Designing an antibody Fv against a Spo0E family phosphatase

The target is an aspartyl-phosphate phosphatase Spo0E family protein from Neobacillus niacini.

Target (residues unprefixed): MDHTSSLLVSMAIQIKMKRNELLGLFEKNGLKDSKVLKCSQELDLLIYQVQLIQREINLLASQSYGEWGMSSGSVEHGKESIC

Starting Fv (heavy chain H:, light chain L:, each numbered sequentially): VH: QVQLQESGPGLVKPSETLSLTCTVSGGSISGGFISWGWIRQPPGKGLEWIGSIFYDGSTFYNPSLKSRVTISVDTSKNQFSLKMNSMTAADTAVYYCARQVYRIIASGGVPLVTYFDYWGQGTLVTVSS VL: QSALTQPPSVSGAPGQRVAISCTGSSANIGSDDGVHWYQQLPRTAPKLLIYGNSNRPSGVPDRFSGSQSGTSASLVITGLQPEDEADYFCQSLDVSLYAEVFGTGTKVTVL

This is the structural model for those sequences.
Amino acid sequence: MDHTSSLLVSMAIQIKMKRNELLGLFEKNGLKDSKVLKCSQELDLLIYQVQLIQREINLLASQSYGEWGMSSGSVEHGKESIC
Amino acid sequence: QVQLQESGPGLVKPSETLSLTCTVSGGSISGGFISWGWIRQPPGKGLEWIGSIFYDGSTFYNPSLKSRVTISVDTSKNQFSLKMNSMTAADTAVYYCARQVYRIIASGGVPLVTYFDYWGQGTLVTVSS
Amino acid sequence: QSALTQPPSVSGAPGQRVAISCTGSSANIGSDDGVHWYQQLPRTAPKLLIYGNSNRPSGVPDRFSGSQSGTSASLVITGLQPEDEADYFCQSLDVSLYAEVFGTGTKVTVL
């Protein structure tokens, strides 16, 4: 069973979580606090991982002769999608 | 065109379990970047999201309802279902099934645009004491 | 109860402009994941009207427009028609709750 879409949605939610956590830590502790820096690094990693998965999805879609379901949803860089 | 139709009993006794099924037609329940959701609306009031399920079985639930809600999917029947335990009069509402769309923008803060593009007609569920 | 705040009602004459506000927080509208709008005609299911702040699905007239700024969003109806008399709901993802949240709803009355 293909888990790619649910995985990417879960990762996007985790990114939102981490951003909210980061803002809270920054307001309490300031920019140079080690917890703020660690949280920022974790957020950057999550964003990078989503971008890597998006590239793999886009590559597979360009090589595949089938459709990615009937959905109008997508992952795209910089803009809301195709469909 | 995708169409959704709710089915199930319109009357539930207090403390019992609500069981509803949504049948999807005009398209497959199996698809990327969509999920299948349940939303309810008490008479004369607003909308409350209950939860959503991907065709792979992954679920997301409203935290306020999570302890008594189970959503399931049967891809072979092109259906998904809602079970809600311990029903009370406060759960009297029109229950809708809907298709949830996801658009992930993989730049900046990674916006997750998600909304419900097709809705069933809704079914009134009354909890009688 | 995590609802986005909307005025209970707004009204206008045919041909006029009405605006519906939707107010939330940094955890929902302010997370910049998009605000979506639904039209609910009497005794019918909601219908998607606007998604991602300002995008209209096919078949939705351009007299409906949306915008978002900070923790608030707005739906504007220009050239108001009698068939626009309905309830309107905004919706946003709330990242602190991991929940879809809807607005309290606004009844639009066409005079």

All structures and binding effects here are computed predictions, not measurements.

What does H:Arg103Asn/H:Pro111Tyr, in CDR-H3, do to affinity? Prediction: It raises it. H:Arg103 hydrogen-bonds to the backbone of Ser81, and the shorter asparagine also bonds to that residue. H:Pro111 only grazes Lys16, whereas tyrosine lies against Lys79. The pose shifts, so credit is hard to assign. This mutant becomes the template for further replacements.

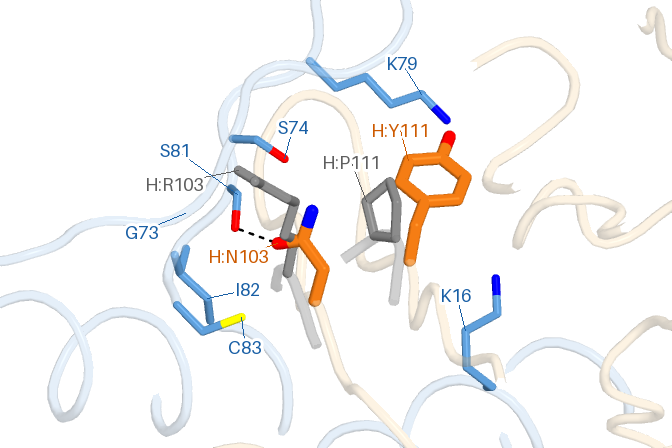
H:Arg103Asn/H:Pro111Tyr near Lys16, Lys79 and Ser81, with old side chains gray, new ones orange and target residues blue. The close-ups each come from a single predicted structure, whose polar contacts are dashed; the text follows the consensus of the predictions, so the two can differ.

Is H:Tyr102Asp/H:Tyr111Leu/L:Tyr98Phe worth making? Prediction: Probably not; binding falls. In CDR-H3, aspartate gives up most of the tyrosine's contact with Val9, and leucine leaves Lys79. The CDR-L3 phenylalanine still meets Ile13. Lost aromatic packing is a plausible cause.

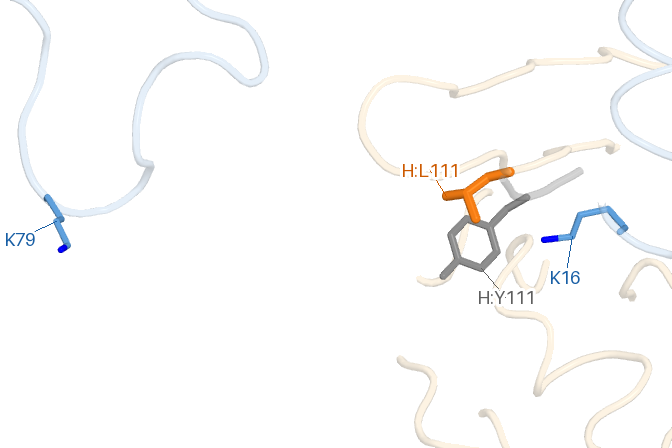
H:Tyr111Leu with Lys16 and Lys79.

Which binds more tightly, H:Phe33Tyr/H:Leu112Gln/L:Gly52Tyr or the template? Prediction: The template, by far; the mutant finds no reliable pose. In the template, H:Phe33 of CDR-H1 rests against Ser5 and Leu8, and H:Leu112 of CDR-H3 against Ala12 and Ile13. Polar groups may suit these largely greasy spots poorly, though added bulk at L:52, a CDR-L2 position without steady contact, could also matter.

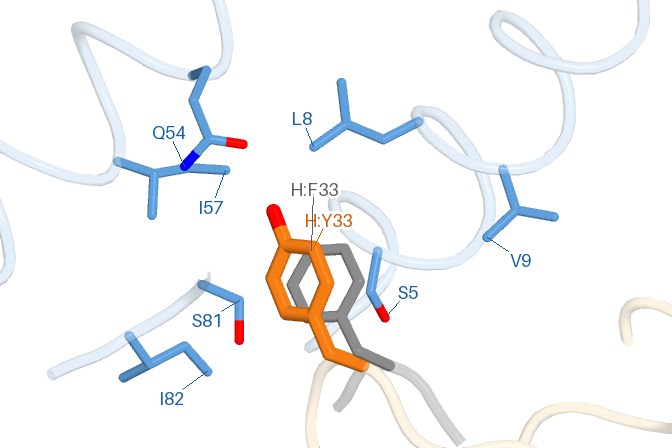
H:Phe33Tyr with Ser5, Leu8 and Val9.

How does H:Asp56Asn/H:Val110Ile affect affinity? Prediction: It lowers it sharply, leaving no dependable pose. H:Asp56 in CDR-H2 hydrogen-bonds to His3 and Ser6, while H:Val110 in CDR-H3 nestles among Ala12, Ile15 and Ile47. Removing the charge or crowding that pocket could each be responsible.

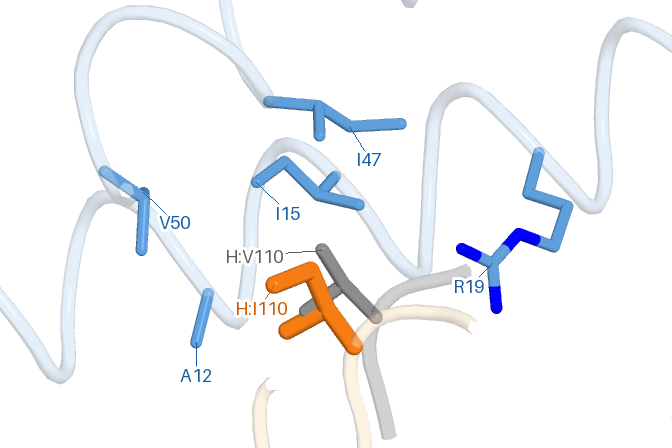
H:Val110Ile with Ala12, Ile15 and Ile47.

Would H:Leu112Ser/L:Asp33Glu pay off? Prediction: Probably not; binding drops steeply and the pose becomes uncertain. Serine is too small and polar to cover Ala12 and Ile13 as leucine does. Glutamate keeps the charge of L:Asp33 in CDR-L1, but its length may disturb the salt bridge to Lys16.

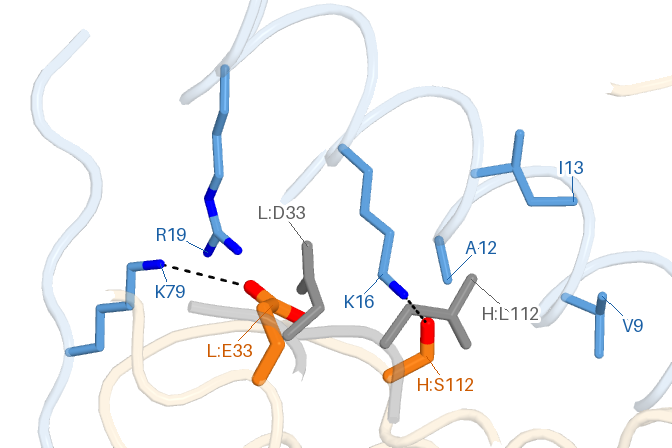
H:Leu112Ser/L:Asp33Glu with Ala12, Ile13 and Lys16.

Between H:Asn103Trp/L:Ser54His/L:Val95Ile and the template, which holds tighter? Prediction: The template. Tryptophan loses the hydrogen bond to Ser81 and merely brushes Gly69 and Met70. L:54 in CDR-L2 still has no steady contact, and the CDR-L3 isoleucine meets Lys16 and Asn20 as valine does. The bulky ring may be displacing the binder, whose L:Asp33 stops packing against Lys16.

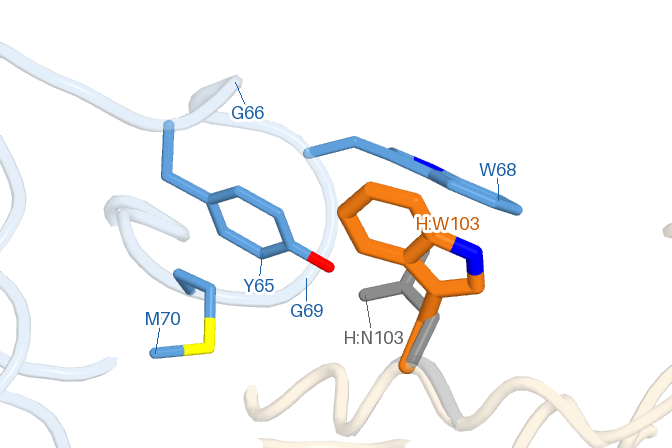
H:Asn103Trp near Gly69 and Met70, with the old binder laid onto the new pose.

What does H:Ser58Glu/H:Tyr102Asp do to affinity? Prediction: It lowers it greatly, with no trustworthy pose. H:Ser58 in CDR-H2 only skims Ser6, while H:Tyr102 covers Val9. Both mutants with aspartate at H:102 fare poorly, suggesting that charge is unwelcome beside this valine, although neither tests it alone.

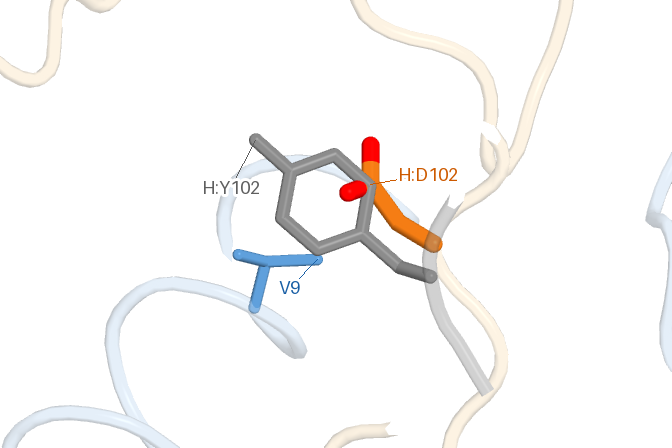
H:Tyr102Asp with Val9.

Is H:Leu112Met worth trying? Prediction: Probably, yes; binding improves. Methionine keeps leucine's contacts with Ala12 and Ile13, adds Val9 and Lys16, and bonds to Lys16 through its backbone. A longer, flexible hydrophobic chain seems to follow this helix face better. As the pose shifts, the backbone bond of H:Val110 moves from Lys16 to Arg19. This mutant is the new template.

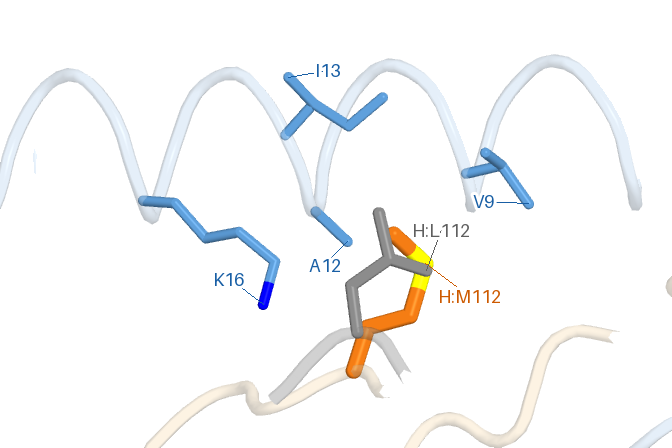
H:Leu112Met with Val9, Ala12, Ile13 and Lys16.

Which binds better, H:Tyr115Gly or the template? Prediction: The template, by a wide margin; the mutant has no settled pose. H:Tyr115 makes no steady target contact, so contacts do not explain this. Its ring may support CDR-H3, which glycine would leave floppier.

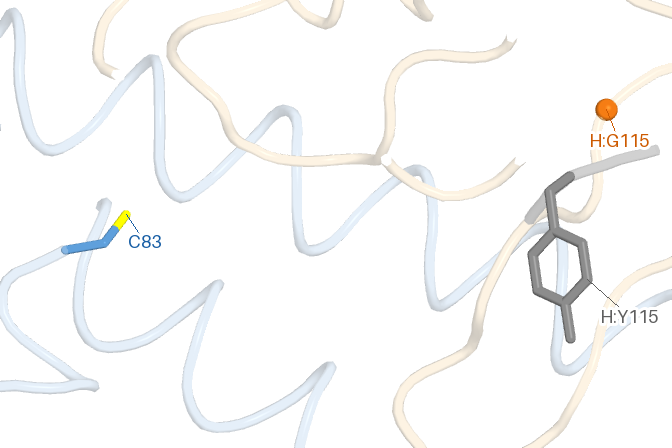
H:Tyr115Gly with Cys83.

How does affinity respond to H:Gly32Asp? Prediction: It holds steady. This CDR-H1 glycine lightly touches Ser5, Ser71 and Ser72. Aspartate gains a hydrogen bond to Ser5 but sits near the like charge of Asp2, and the effects may cancel. The template stays.

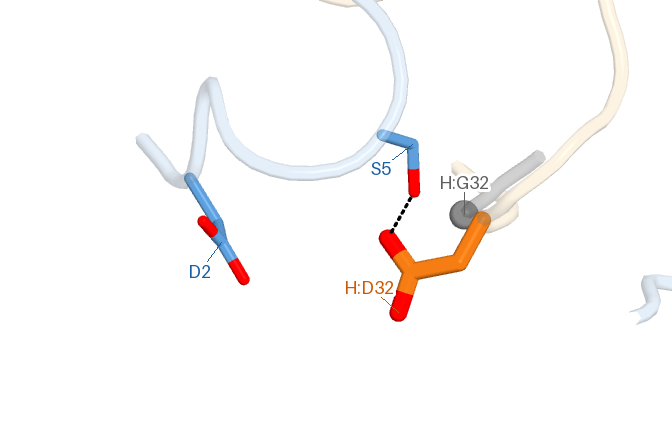
H:Gly32Asp with Asp2 and Ser5.

Should we make H:Phe33Tyr/H:Phe60Leu/H:Asn103Met? Prediction: Probably not; binding falls heavily. Tyrosine keeps Ser5 and Leu8 but loses Met70 and the backbone bond to Ser5. In CDR-H2, the smaller leucine keeps Ile13 but loses Ser10, while methionine drops asparagine's faint contacts. H:Asp56 also stops packing against Met1 and His3, so the cost may be spread over several sites.

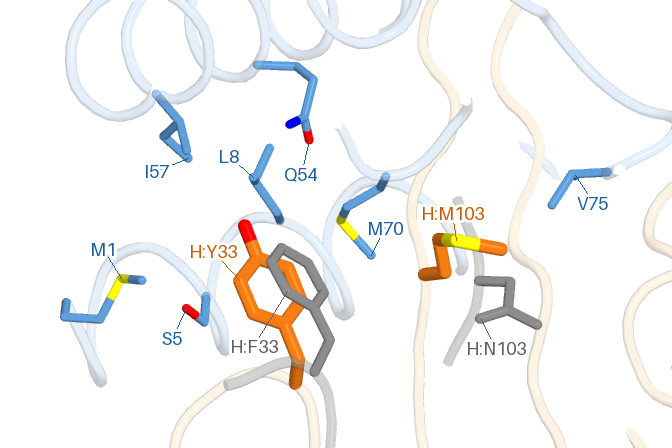
H:Phe33Tyr/H:Asn103Met with Ser5, Leu8 and Met70.

Does H:Ser58Arg or the template bind more tightly? Prediction: The template. Arginine turns a glancing contact with Ser6 into a hydrogen bond, but H:Asp56 loses its bond to His3, and H:Phe33 its backbone bond to Ser5. The long side chain apparently costs its neighbours more than it contributes.

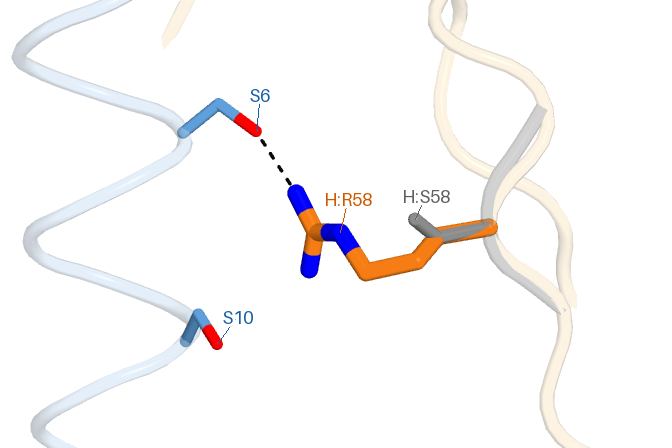
H:Ser58Arg near Ser6 and Ser10, with the old binder laid onto the new pose.

What does H:Gly32Ala/L:Ser31Ala/L:Tyr98Asn do to affinity? Prediction: It raises it. H:Ala32 still only grazes Ser5, and L:Asn98 gives up most of tyrosine's packing against Ile13. In CDR-L1, L:Ala31 stays against Asn20 but trades serine's hydrogen bond there for a backbone bond to Arg19. In the shifted pose, L:Asp33 gains a salt bridge to Arg19. Better engagement of that arginine may explain the gain, though no replacement is isolated. All three enter the template.

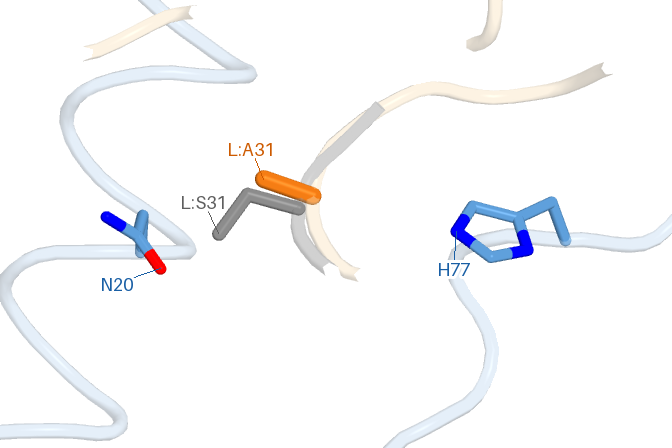
L:Ser31Ala with Asn20 and His77.

Is H:Ser58Arg/H:Gly109Ala worthwhile? Prediction: Probably not; binding declines sharply. Serine now bonds to Ser6 already, and arginine adds a bond to its backbone and packing against Ser6 and Ser10. In CDR-H3, however, alanine loses glycine's light contact with Ile47 and Gln51, and H:Val110 lets go of Arg19 and Val50. The loop may need glycine's flexibility, although H:Ser58Arg is also unfavourable alone.

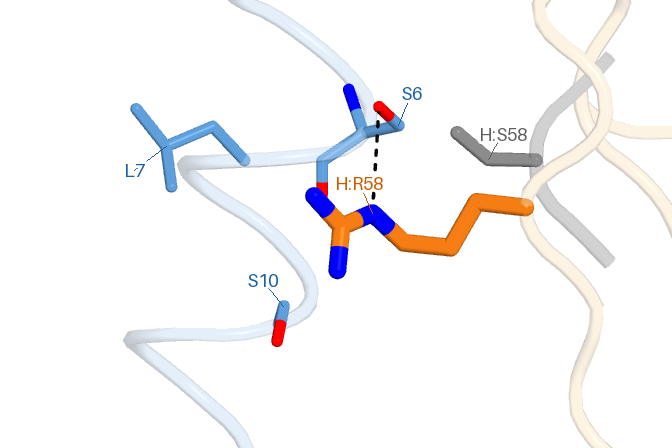
H:Ser58Arg with Ser6, Leu7 and Ser10.

Which holds the target better, H:Asp56Ser or the template? Prediction: The template, by far; no convincing pose emerges for the mutant. Aspartate lies against Met1 and His3 and hydrogen-bonds to His3 and Ser6. Serine is shorter and neutral. Since the mutant carrying neutral asparagine also fares badly, the carboxylate itself probably matters.

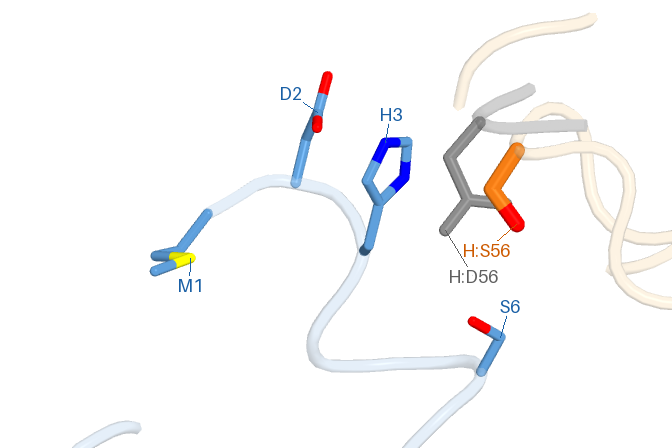
H:Asp56Ser with Met1, His3 and Ser6.

How does L:Ala27Lys/L:Gly34Tyr/L:Asn98Gly change affinity? Prediction: It lowers it. In CDR-L1, lysine skims Asn20 as alanine does, and tyrosine reaches Val75 where glycine has no steady contact. L:Gly98 leaves Ile13. The pose shifts, L:Asp33 loses its salt bridges to Lys16 and Arg19, and L:Ala31 loses its bond to Arg19. These losses likely outweigh the new packing.

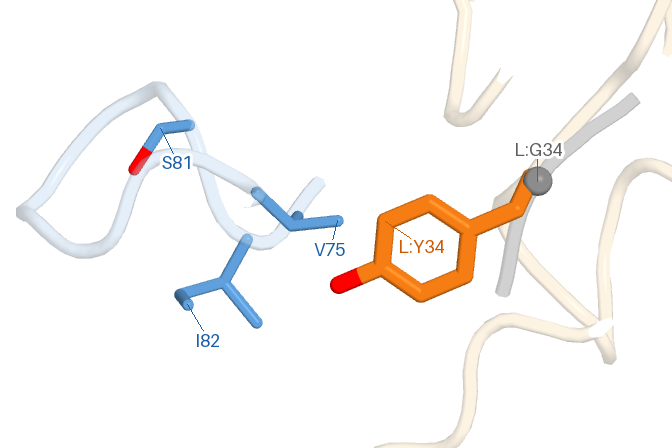
L:Gly34Tyr with Val75, Ser81 and Ile82.

Is H:Tyr111Phe worth making? Prediction: Not for binding; no change is expected. Either ring only brushes Arg19, so the hydroxyl seems dispensable. The template keeps tyrosine.

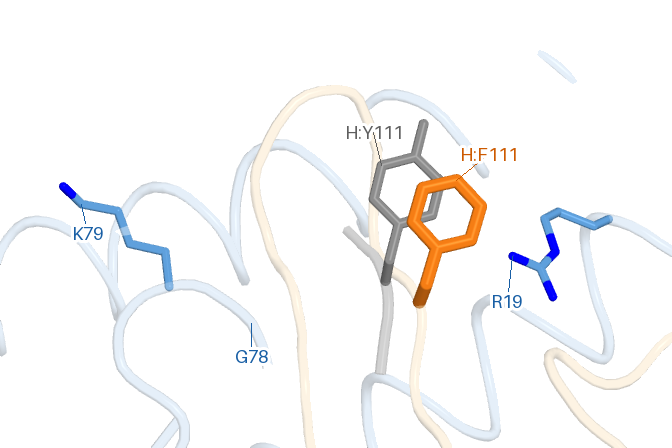
H:Tyr111Phe with Arg19, Gly78 and Lys79.

Which binds more tightly, H:Tyr55His/H:Ser58Val/H:Met112Leu or the template? Prediction: The template. In CDR-H2, histidine packs against Asp2, which tyrosine only grazes, while valine touches Ser6 without serine's hydrogen bond. Leucine loses Val9 and the backbone bond to Lys16, and CDR-L1 loses its bonds to Arg19. This fits the earlier preference for methionine, though the other replacements may contribute.

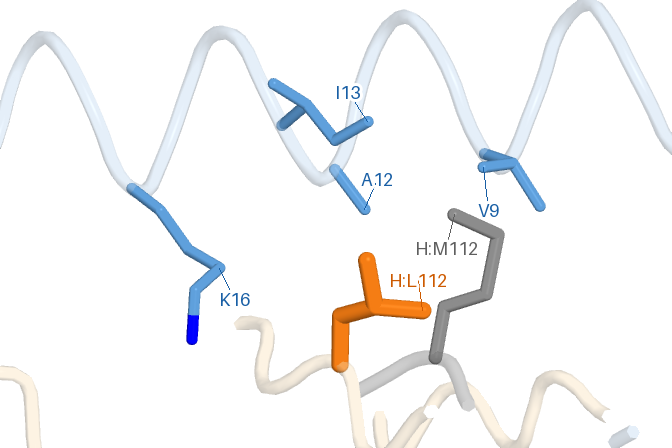
H:Met112Leu with Val9, Ala12, Ile13 and Lys16.

The best design overall carries H:Gly32Ala/H:Arg103Asn/H:Pro111Tyr/H:Leu112Met/L:Ser31Ala/L:Tyr98Asn. It is predicted to bind far better than the starting Fv, with a confidently modelled interface.

Its sequence: VH: QVQLQESGPGLVKPSETLSLTCTVSGGSISGAFISWGWIRQPPGKGLEWIGSIFYDGSTFYNPSLKSRVTISVDTSKNQFSLKMNSMTAADTAVYYCARQVYNIIASGGVYMVTYFDYWGQGTLVTVSS VL: QSALTQPPSVSGAPGQRVAISCTGSSANIGADDGVHWYQQLPRTAPKLLIYGNSNRPSGVPDRFSGSQSGTSASLVITGLQPEDEADYFCQSLDVSLNAEVFGTGTKVTVL

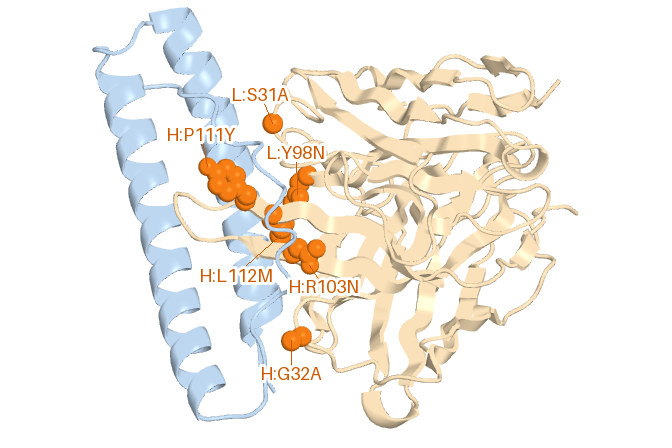
The final complex, with the target pale blue, the binder pale orange and side chains that differ from the start as orange spheres.

What, then, does this target want? The predictions favor hydrophobic coverage of its first helix: aromatic H:Phe33, H:Phe54, H:Phe60 and H:Tyr102 along Ser5 to Ile13, H:Ile104 against Leu8 and Val9, and compact H:Val110 among Ala12, Ile15, Ile47 and Val50. Flexible H:Met112, spanning Val9 to Lys16, is the one gain demonstrated by a single replacement.

Around that core, they favor a carboxylate at H:56 for His3 and Ser6, a small serine at H:58, and the acidic L:Asp32 and L:Asp33 facing Lys16, with L:Asp33 also reaching Arg19. L:Ala31 and L:Val95 add packing near Asn20. H:32 tolerates alanine or aspartate, and H:111 either tyrosine or phenylalanine.

The predictions argue against removing the acid at H:56, placing arginine at H:58 or stripping the ring from H:115. Less certainly, since these come only in combinations, they disfavor polar residues at H:112, aspartate at H:102, tyrosine at H:33, alanine at H:109, and new contacts gained at the expense of Lys16 and Arg19.